# Mutational analysis of a minibinder against a DUF2158 domain-containing protein

The target is a DUF2158 domain-containing protein from Pseudomonadota.

Target sequence: MKYADGQQIRLGDRVKLGKDENGKVVCLIEVGEYLPGEDWLYLKEGIMTRFPQFGHIHYKKAEEDLQLIARAGEPPK

Starting binder sequence: QELDIDAVIAITYGDETYKFRITEDGDIYVEGENPEYIAEIVKEAIKKTKSKTATSLAIAITKAIKEAQ

This is the structural model for those sequences.
């Protein structure tokens, strides 16, 4: 599953949703990868994200507003 | 078990956690306290949302729950 810009979505990515720049990709459901405590594999497809302001948002497909800020372990641009 | 789910959103507000399942048919399933009341609030918020993306729904639901408190 890829961001709208074509970059691959990876576990632990820091993401933004408009002005909310505190999101994180916590589960890659179809790949079977997740951060500790973030087992969402029962949803079968897509990814799970976590935004402290919203909680969890499940994406079946990449949406234009969901954008990569930084990979895990890299500083934000 | 087979799931027909378009979106799953989990929201924590105060001490409460709500889990929402919104289907392609427009049905809303709520887990949490006062699920019927919360479902009606969310249903009205979703009606007002022109775009039915997961992002737009999450924003509308979060706003509606915070304003109802």
């Amino acid at each position: 599953m890829k961001y709208a810009d074509g970059q691959q979505i990876r576990l632990g990515d820091r993401v933004k949703l408009g002005k909310d720049e505190n999101g994180k990709v916590v589960c890659l459901i179809e790949v079977g990868e997740y951060l500790p405590g973030e087992d969402w594999l029962y949803l079968k497809e897509g990814i799970m994200t976590r935004f402290p302001q919203f909680g969890h948002i499940h994406y079946k497909k990449a949406e234009e507003d969901l954008q990569l800020i930084a990979r895990a372990g890299e500083p934000p641009k | 078990q087979e799931l027909d789910i378009d979106a799953v959103i989990a929201i924590t507000y105060g001490d409460e956690t709500y889990k929402f399942r919104i289907t392609e048919d427009g049905d809303i399933y709520v887990e949490g306290e006062n699920p019927e009341y919360i479902a009606e609030i969310v249903k009205e918020a979703i009606k007002k949302t022109k775009s039915k993306t997961a992002t737009s729904l999450a924003i509308a639901i979060t706003k509606a729950i915070k304003e109802a408190q």

All structures and binding outcomes described here are computational predictions, not measurements.

## 1. A10S and T55I

Introducing A10S and T55I into the starting binder is predicted to weaken binding. Binder Ala10, in the first strand, packs against target His56 and shares a backbone hydrogen bond with it. Thr55, in the binder's second helix, rests on target Leu17 and hydrogen-bonds to Tyr59 and Glu63. Isoleucine lacks threonine's hydroxyl, a plausible cost, but the mutant cannot be placed reliably on the target. The starting design remains the incumbent.

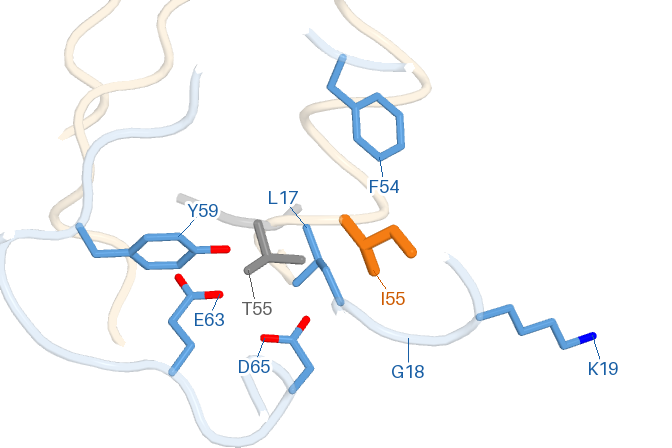
T55I, with the old side chain gray, the new one orange, and target residues including Leu17, Tyr59 and Glu63 blue. In every panel, a dashed line is a polar contact in that particular model; a bond that most other predictions lack is treated as absent in the text.

## 2. I11H and T55I

Computed binding goes down when T55I is paired with I11H, and again no dependable complex emerges. Binder Ile11 only grazes target Phe54, and histidine would put a more polar group beside that ring. Suspicion falls on the shared T55I, although neither mutant tests it alone.

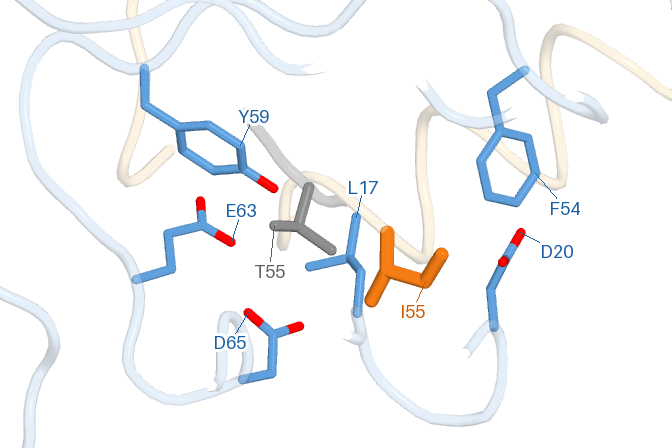
T55I among target Leu17, Phe54, Tyr59 and Glu63.

## 3. I59P and K66L

The combination of I59P and K66L is predicted to destabilize the complex. In the binder's second helix, Ile59 lies against target Phe54, while Lys66 scarcely reaches target Gln53. Proline removes a backbone hydrogen-bond donor and may distort the helix, but the mutant's binding mode is too uncertain to confirm this.

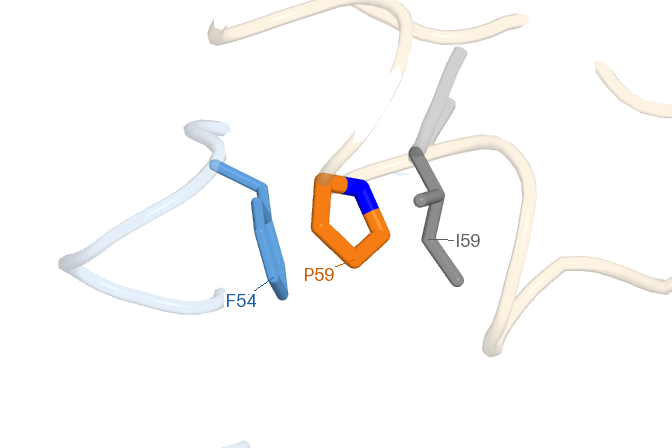
I59P beside target Phe54.

## 4. V8A and R21F

Together, V8A and R21F are predicted to strengthen binding. Arg21, in the binder's second strand, has no persistent partner, whereas Phe21 settles against Tyr42 and Leu43 of a target helix, a surface suited to an aromatic ring. Binder Ala8 retains valine's contact with target Leu43 and its backbone hydrogen bond to His58, and now packs against His58 too. Binder Glu24 also gains a salt bridge to target Lys60. This mutant becomes the incumbent.

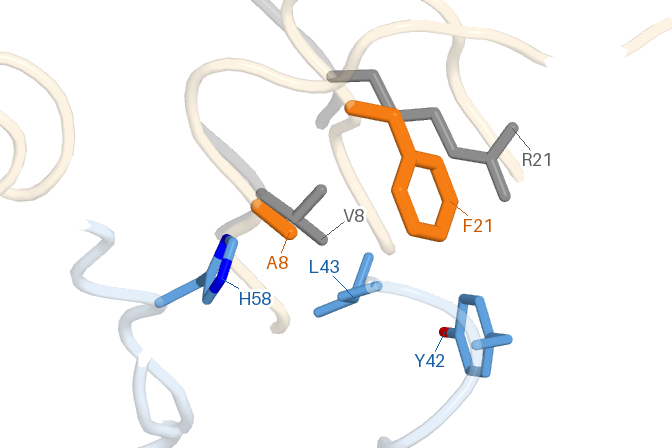
V8A and R21F with target Tyr42, Leu43 and His58.

## 5. A8V and T55S

Computed binding is essentially unchanged by A8V and T55S, so the incumbent stays. Binder Val8 makes the same contacts as alanine, and Ser55 preserves those with target Leu17, Tyr59 and Glu63, suggesting that the hydroxyl matters more than threonine's methyl. The binder's Phe21 packing and Glu24 salt bridge disappear without evident penalty, which cautions against treating either as indispensable.

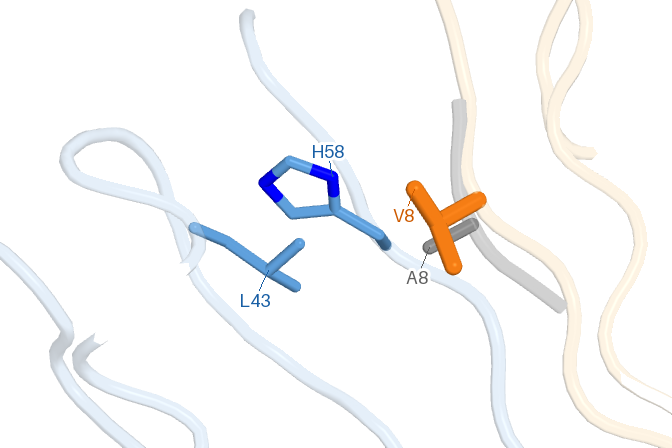
A8V next to target Leu43 and His58.

## 6. F20I and A54K

With F20I and A54K, computed binding goes up. Like alanine, binder Lys54 contacts target Tyr59 and hydrogen-bonds through its backbone to Glu63, but it also lies against that glutamate, where a positive charge may help. Binder position 20 has no lasting target contact as either residue, so any contribution from it is probably indirect. Both mutations are carried forward.

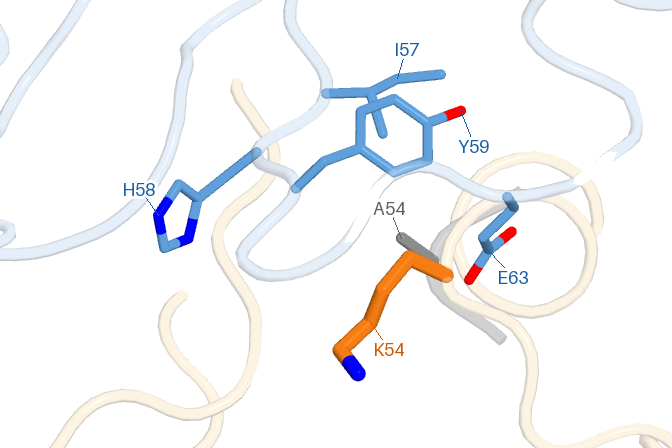
A54K with target Ile57, His58, Tyr59 and Glu63.

## 7. D6F and E67A

The pair D6F and E67A is computed to be unfavorable. Binder Asp6, salt-bridged to target Lys60 in the starting design, only brushes His58 and Lys60 in the incumbent. Phe6 finds no substantial packing, and binder position 67 stays out of steady contact. Losing a negative charge near the target lysine may matter, but the contacts offer little explanation.

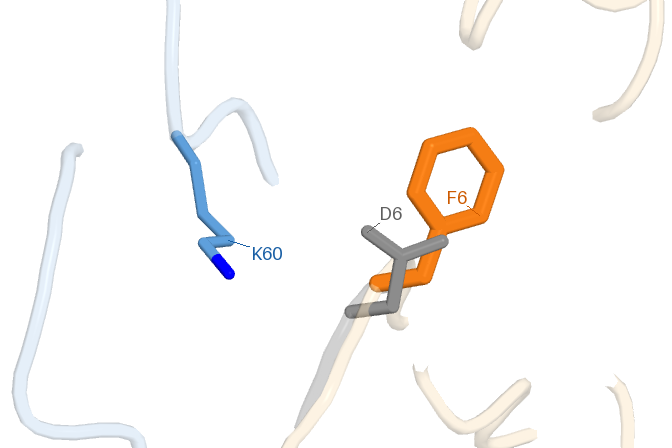
D6F near target Lys60.

## 8. I9V and A10L

Combining I9V with A10L is predicted to weaken binding sharply, leaving no trustworthy bound arrangement. Binder Ile9 has only marginal contact with target His56, whereas Ala10 pairs with its backbone. Leucine may be too bulky where the strands come together, although trimming position 9 could also disturb the binder's own packing.

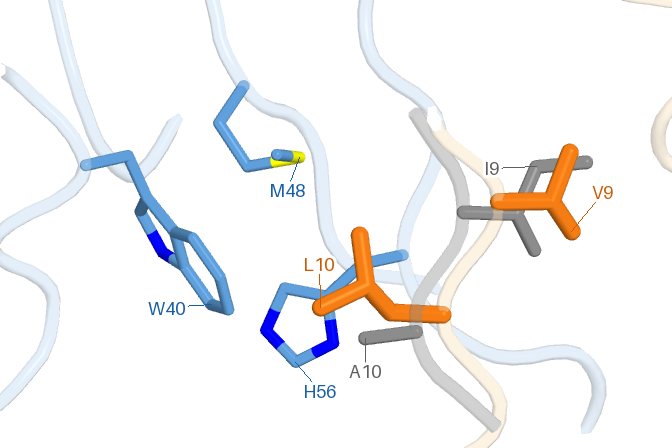
A10L and I9V with target Trp40, Met48 and His56.

## 9. K19N and E24S

Computed binding falls steeply with K19N and E24S. In the incumbent, binder Lys19 lies against target Trp40, and Glu24 forms the salt bridge to target Lys60. Asparagine lacks lysine's long aliphatic stem and serine has no charge, so both interactions are plausibly lost. The mutant's placement is too doubtful to show which matters more.

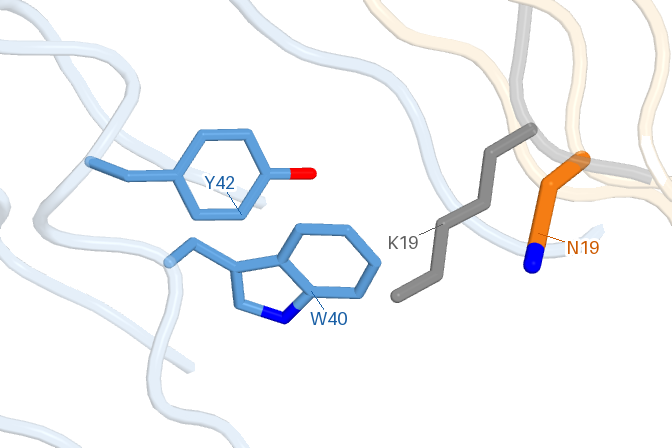
K19N beside target Trp40 and Tyr42.

## 10. T53H and A58V

The mutant carrying T53H and A58V is predicted to bind more weakly. Binder Val58 contacts target Phe54 as well as Ile57, but His53 largely gives up threonine's packing against target Glu63. Nearby, binder Thr55 loses its hydrogen bonds to target Tyr59 and Glu63 and bonds to Asp65 instead, while binder Lys54 picks up target Ile57 and the His58 backbone. The helix appears to shift, and its new contacts seem not to repay the loss of the polar network.

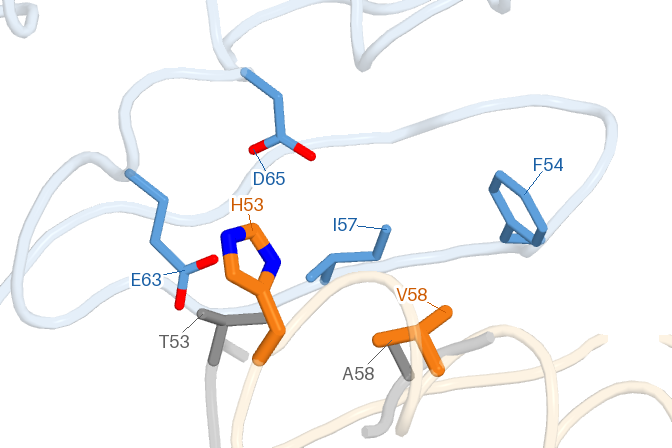
A58V and T53H with target Phe54, Ile57, Glu63 and Asp65.

## 11. I5Q and F21R

Making I5Q alongside the reversion F21R is predicted to destabilize the complex severely, and no reliable docking results. Binder Ile5 and Phe21 both cover target Leu43, with Phe21 also meeting Tyr42. Two polar replacements would probably leave this hydrophobic patch poorly matched, though their separate effects are unknown.

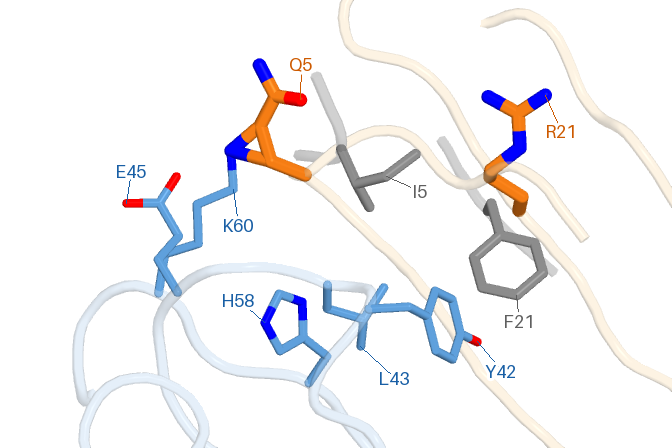
I5Q and F21R with target Tyr42, Leu43, His58 and Lys60.

## 12. E2N and I11F

Computed binding rises greatly with E2N and I11F, and the mutant becomes the incumbent. Binder Phe11 skims target Phe54 and Gly55, where isoleucine skims only Phe54. Binder position 2 exchanges a faint contact with target Tyr42 for one with Lys44. A flat ring may suit the space beside a glycine, but such small changes neither explain the size of the gain nor identify its source.

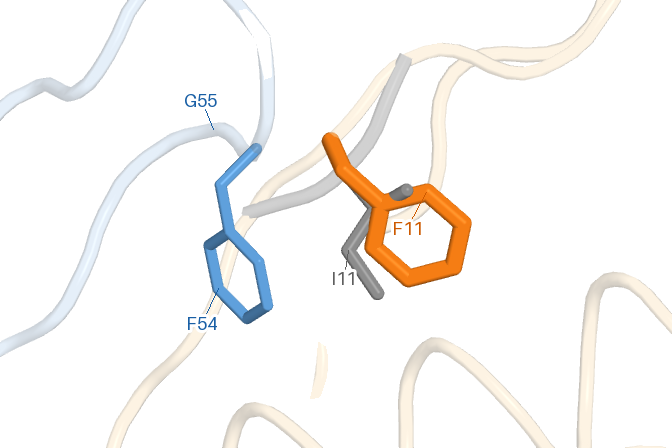
I11F near target Phe54 and Gly55.

## 13. L3Y and K54S

The mutations L3Y and K54S are computed to be neutral and are not retained. Binder Ser54 keeps the contact with target Tyr59 and adds hydrogen bonds to Glu63 and the His58 backbone. Binder Tyr3 loses leucine's slight touch on target Lys44. At target Lys60, a salt bridge from binder Asp6 appears as the backbone bond from Ile5 goes, while binder Glu24 approaches the like-charged target Glu45. These gains and losses may cancel.

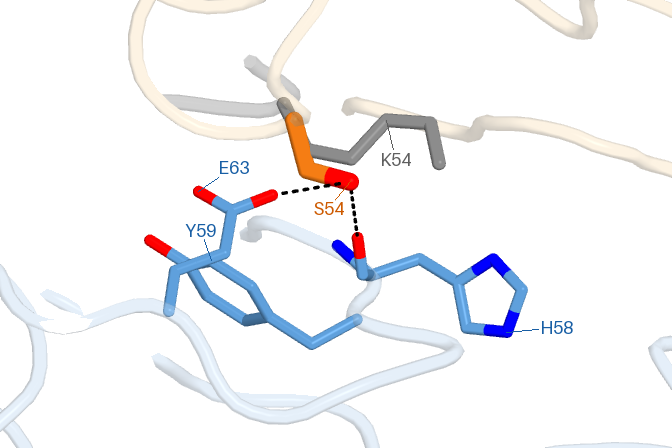
K54S with target His58, Tyr59 and Glu63.

## 14. A8K and T55I

Pairing A8K with T55I is computed to be highly unfavorable, with no credible bound geometry. Lysine would bring a long, charged chain to where binder Ala8 fits against target Leu43 and His58. Isoleucine again removes the hydroxyl facing target Tyr59 and Glu63. Disturbing strand and helix at once may account for the large drop.

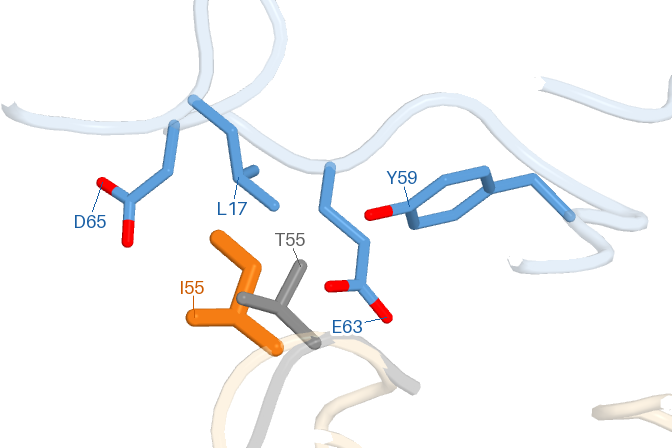
T55I overlaid on the earlier design's pose, with target Leu17, Tyr59, Glu63 and Asp65.

## 15. D6L and A10T

Predicted binding weakens markedly under D6L and A10T, and the binder's position becomes uncertain. Leucine removes the binder's acidic group near target Lys60, while the β-branched Thr10 may crowd the backbone pairing with target His56. Serine, leucine and threonine at position 10 all accompany losses, suggesting a preference for alanine, though each comes with a second mutation.

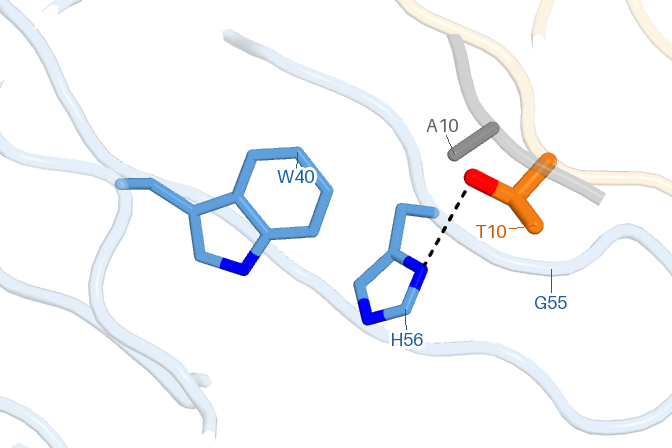
A10T beside target Trp40, Gly55 and His56.

## 16. I9V and F21E

Computed binding goes down with I9V and F21E. Binder Glu21 still lies against target Tyr42 and hydrogen-bonds to it, as does binder Lys19, but the glutamate leaves target Leu43. Binder Val9 loses light contacts with target Phe54 and Ile57, and the binder's Ala58 and Thr62 also withdraw from Phe54. The added hydrogen bonds apparently cannot replace the lost nonpolar packing.

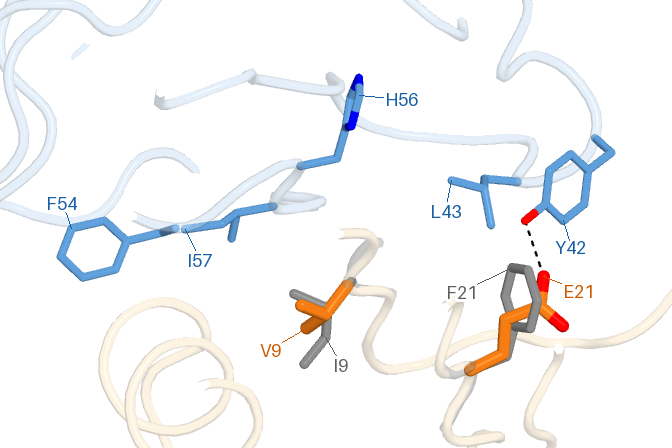
F21E and I9V with target Tyr42, Leu43, Phe54, His56 and Ile57.

## 17. D6F and A7M

Introducing D6F with A7M is predicted to destabilize the complex strongly. Despite their size, binder Phe6 and Met7 hardly engage target Lys60 and His58, respectively. Binder Asp4 gains a salt bridge to Lys60 but nears the like-charged target Glu45, and binder Lys54 gains packing against target Glu63. Repulsion and unburied hydrophobic surface may contribute, but the contacts do not account for so large a loss.

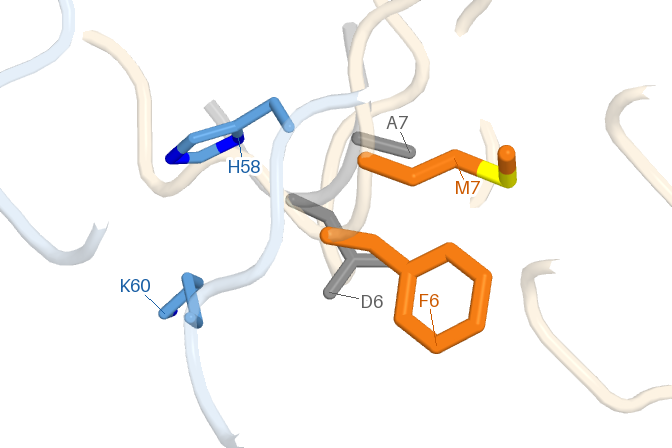
D6F and A7M near target His58 and Lys60.

## 18. N2Y and I59M

With N2Y and I59M, computed binding holds level and the incumbent is kept. Binder Tyr2, like asparagine, only glances off target Lys44. Binder Met59 takes over isoleucine's packing against target Phe54, suggesting that this site accepts another helix-compatible hydrophobic residue.

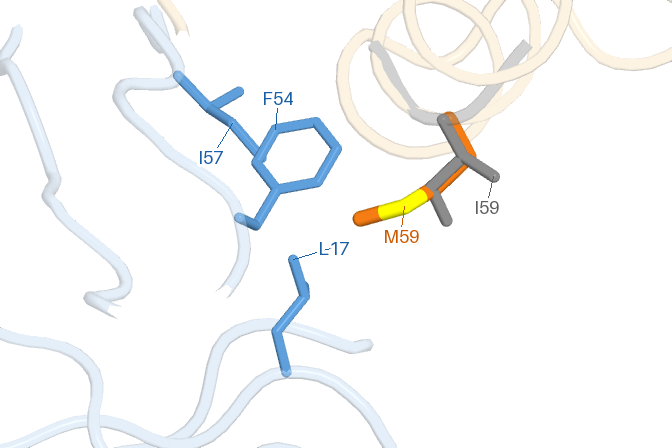
I59M with target Leu17, Phe54 and Ile57.

## The final design and the target's preferences

The best design overall is mutant 12, which carries E2N, V8A, I11F, F20I, R21F and A54K. Its interface is modelled with confidence, and it is predicted to bind far more strongly than the starting binder.

Final binder sequence: QNLDIDAAIAFTYGDETYKIFITEDGDIYVEGENPEYIAEIVKEAIKKTKSKTKTSLAIAITKAIKEAQ

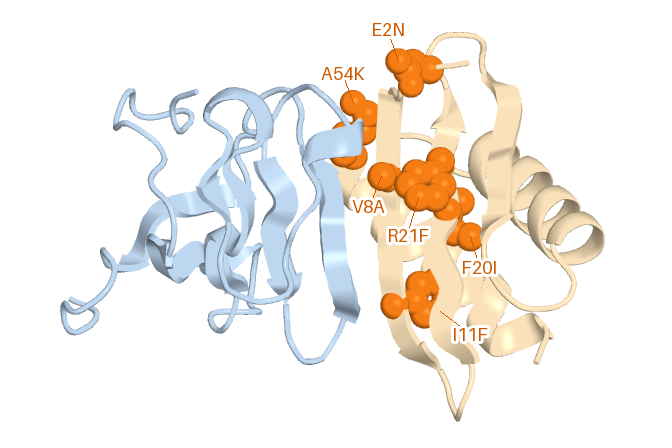
The final complex, with the target pale blue, the binder pale orange and side chains that differ from the start as orange spheres.

The predictions favor a binder strand that pairs with the backbone of target His56 and His58 through compact residues: alanine at position 10, and alanine or valine at 8. Beside it, they favor hydrophobic cover for target Tyr42 and Leu43 from binder Phe21 and Ile5, with binder Lys19 against target Trp40 and acidic residues at 6 and 24 near target Lys60. Binder Phe11 and Asn2 are favored as a pair, for unclear reasons.

In the binder's second helix, the preference is for threonine or serine at 55, offering a hydroxyl to target Tyr59 and Glu63, and for lysine or serine at 54. Binder Ala58, Thr62 and either isoleucine or methionine at 59 cover target Phe54.

The predictions disfavor larger residues at binder position 10, lysine at 8, charged residues at 21, hydrophobic replacements at 6, isoleucine at 55 and proline in the helix. Because every mutant changes two residues, each of these positional preferences remains an inference.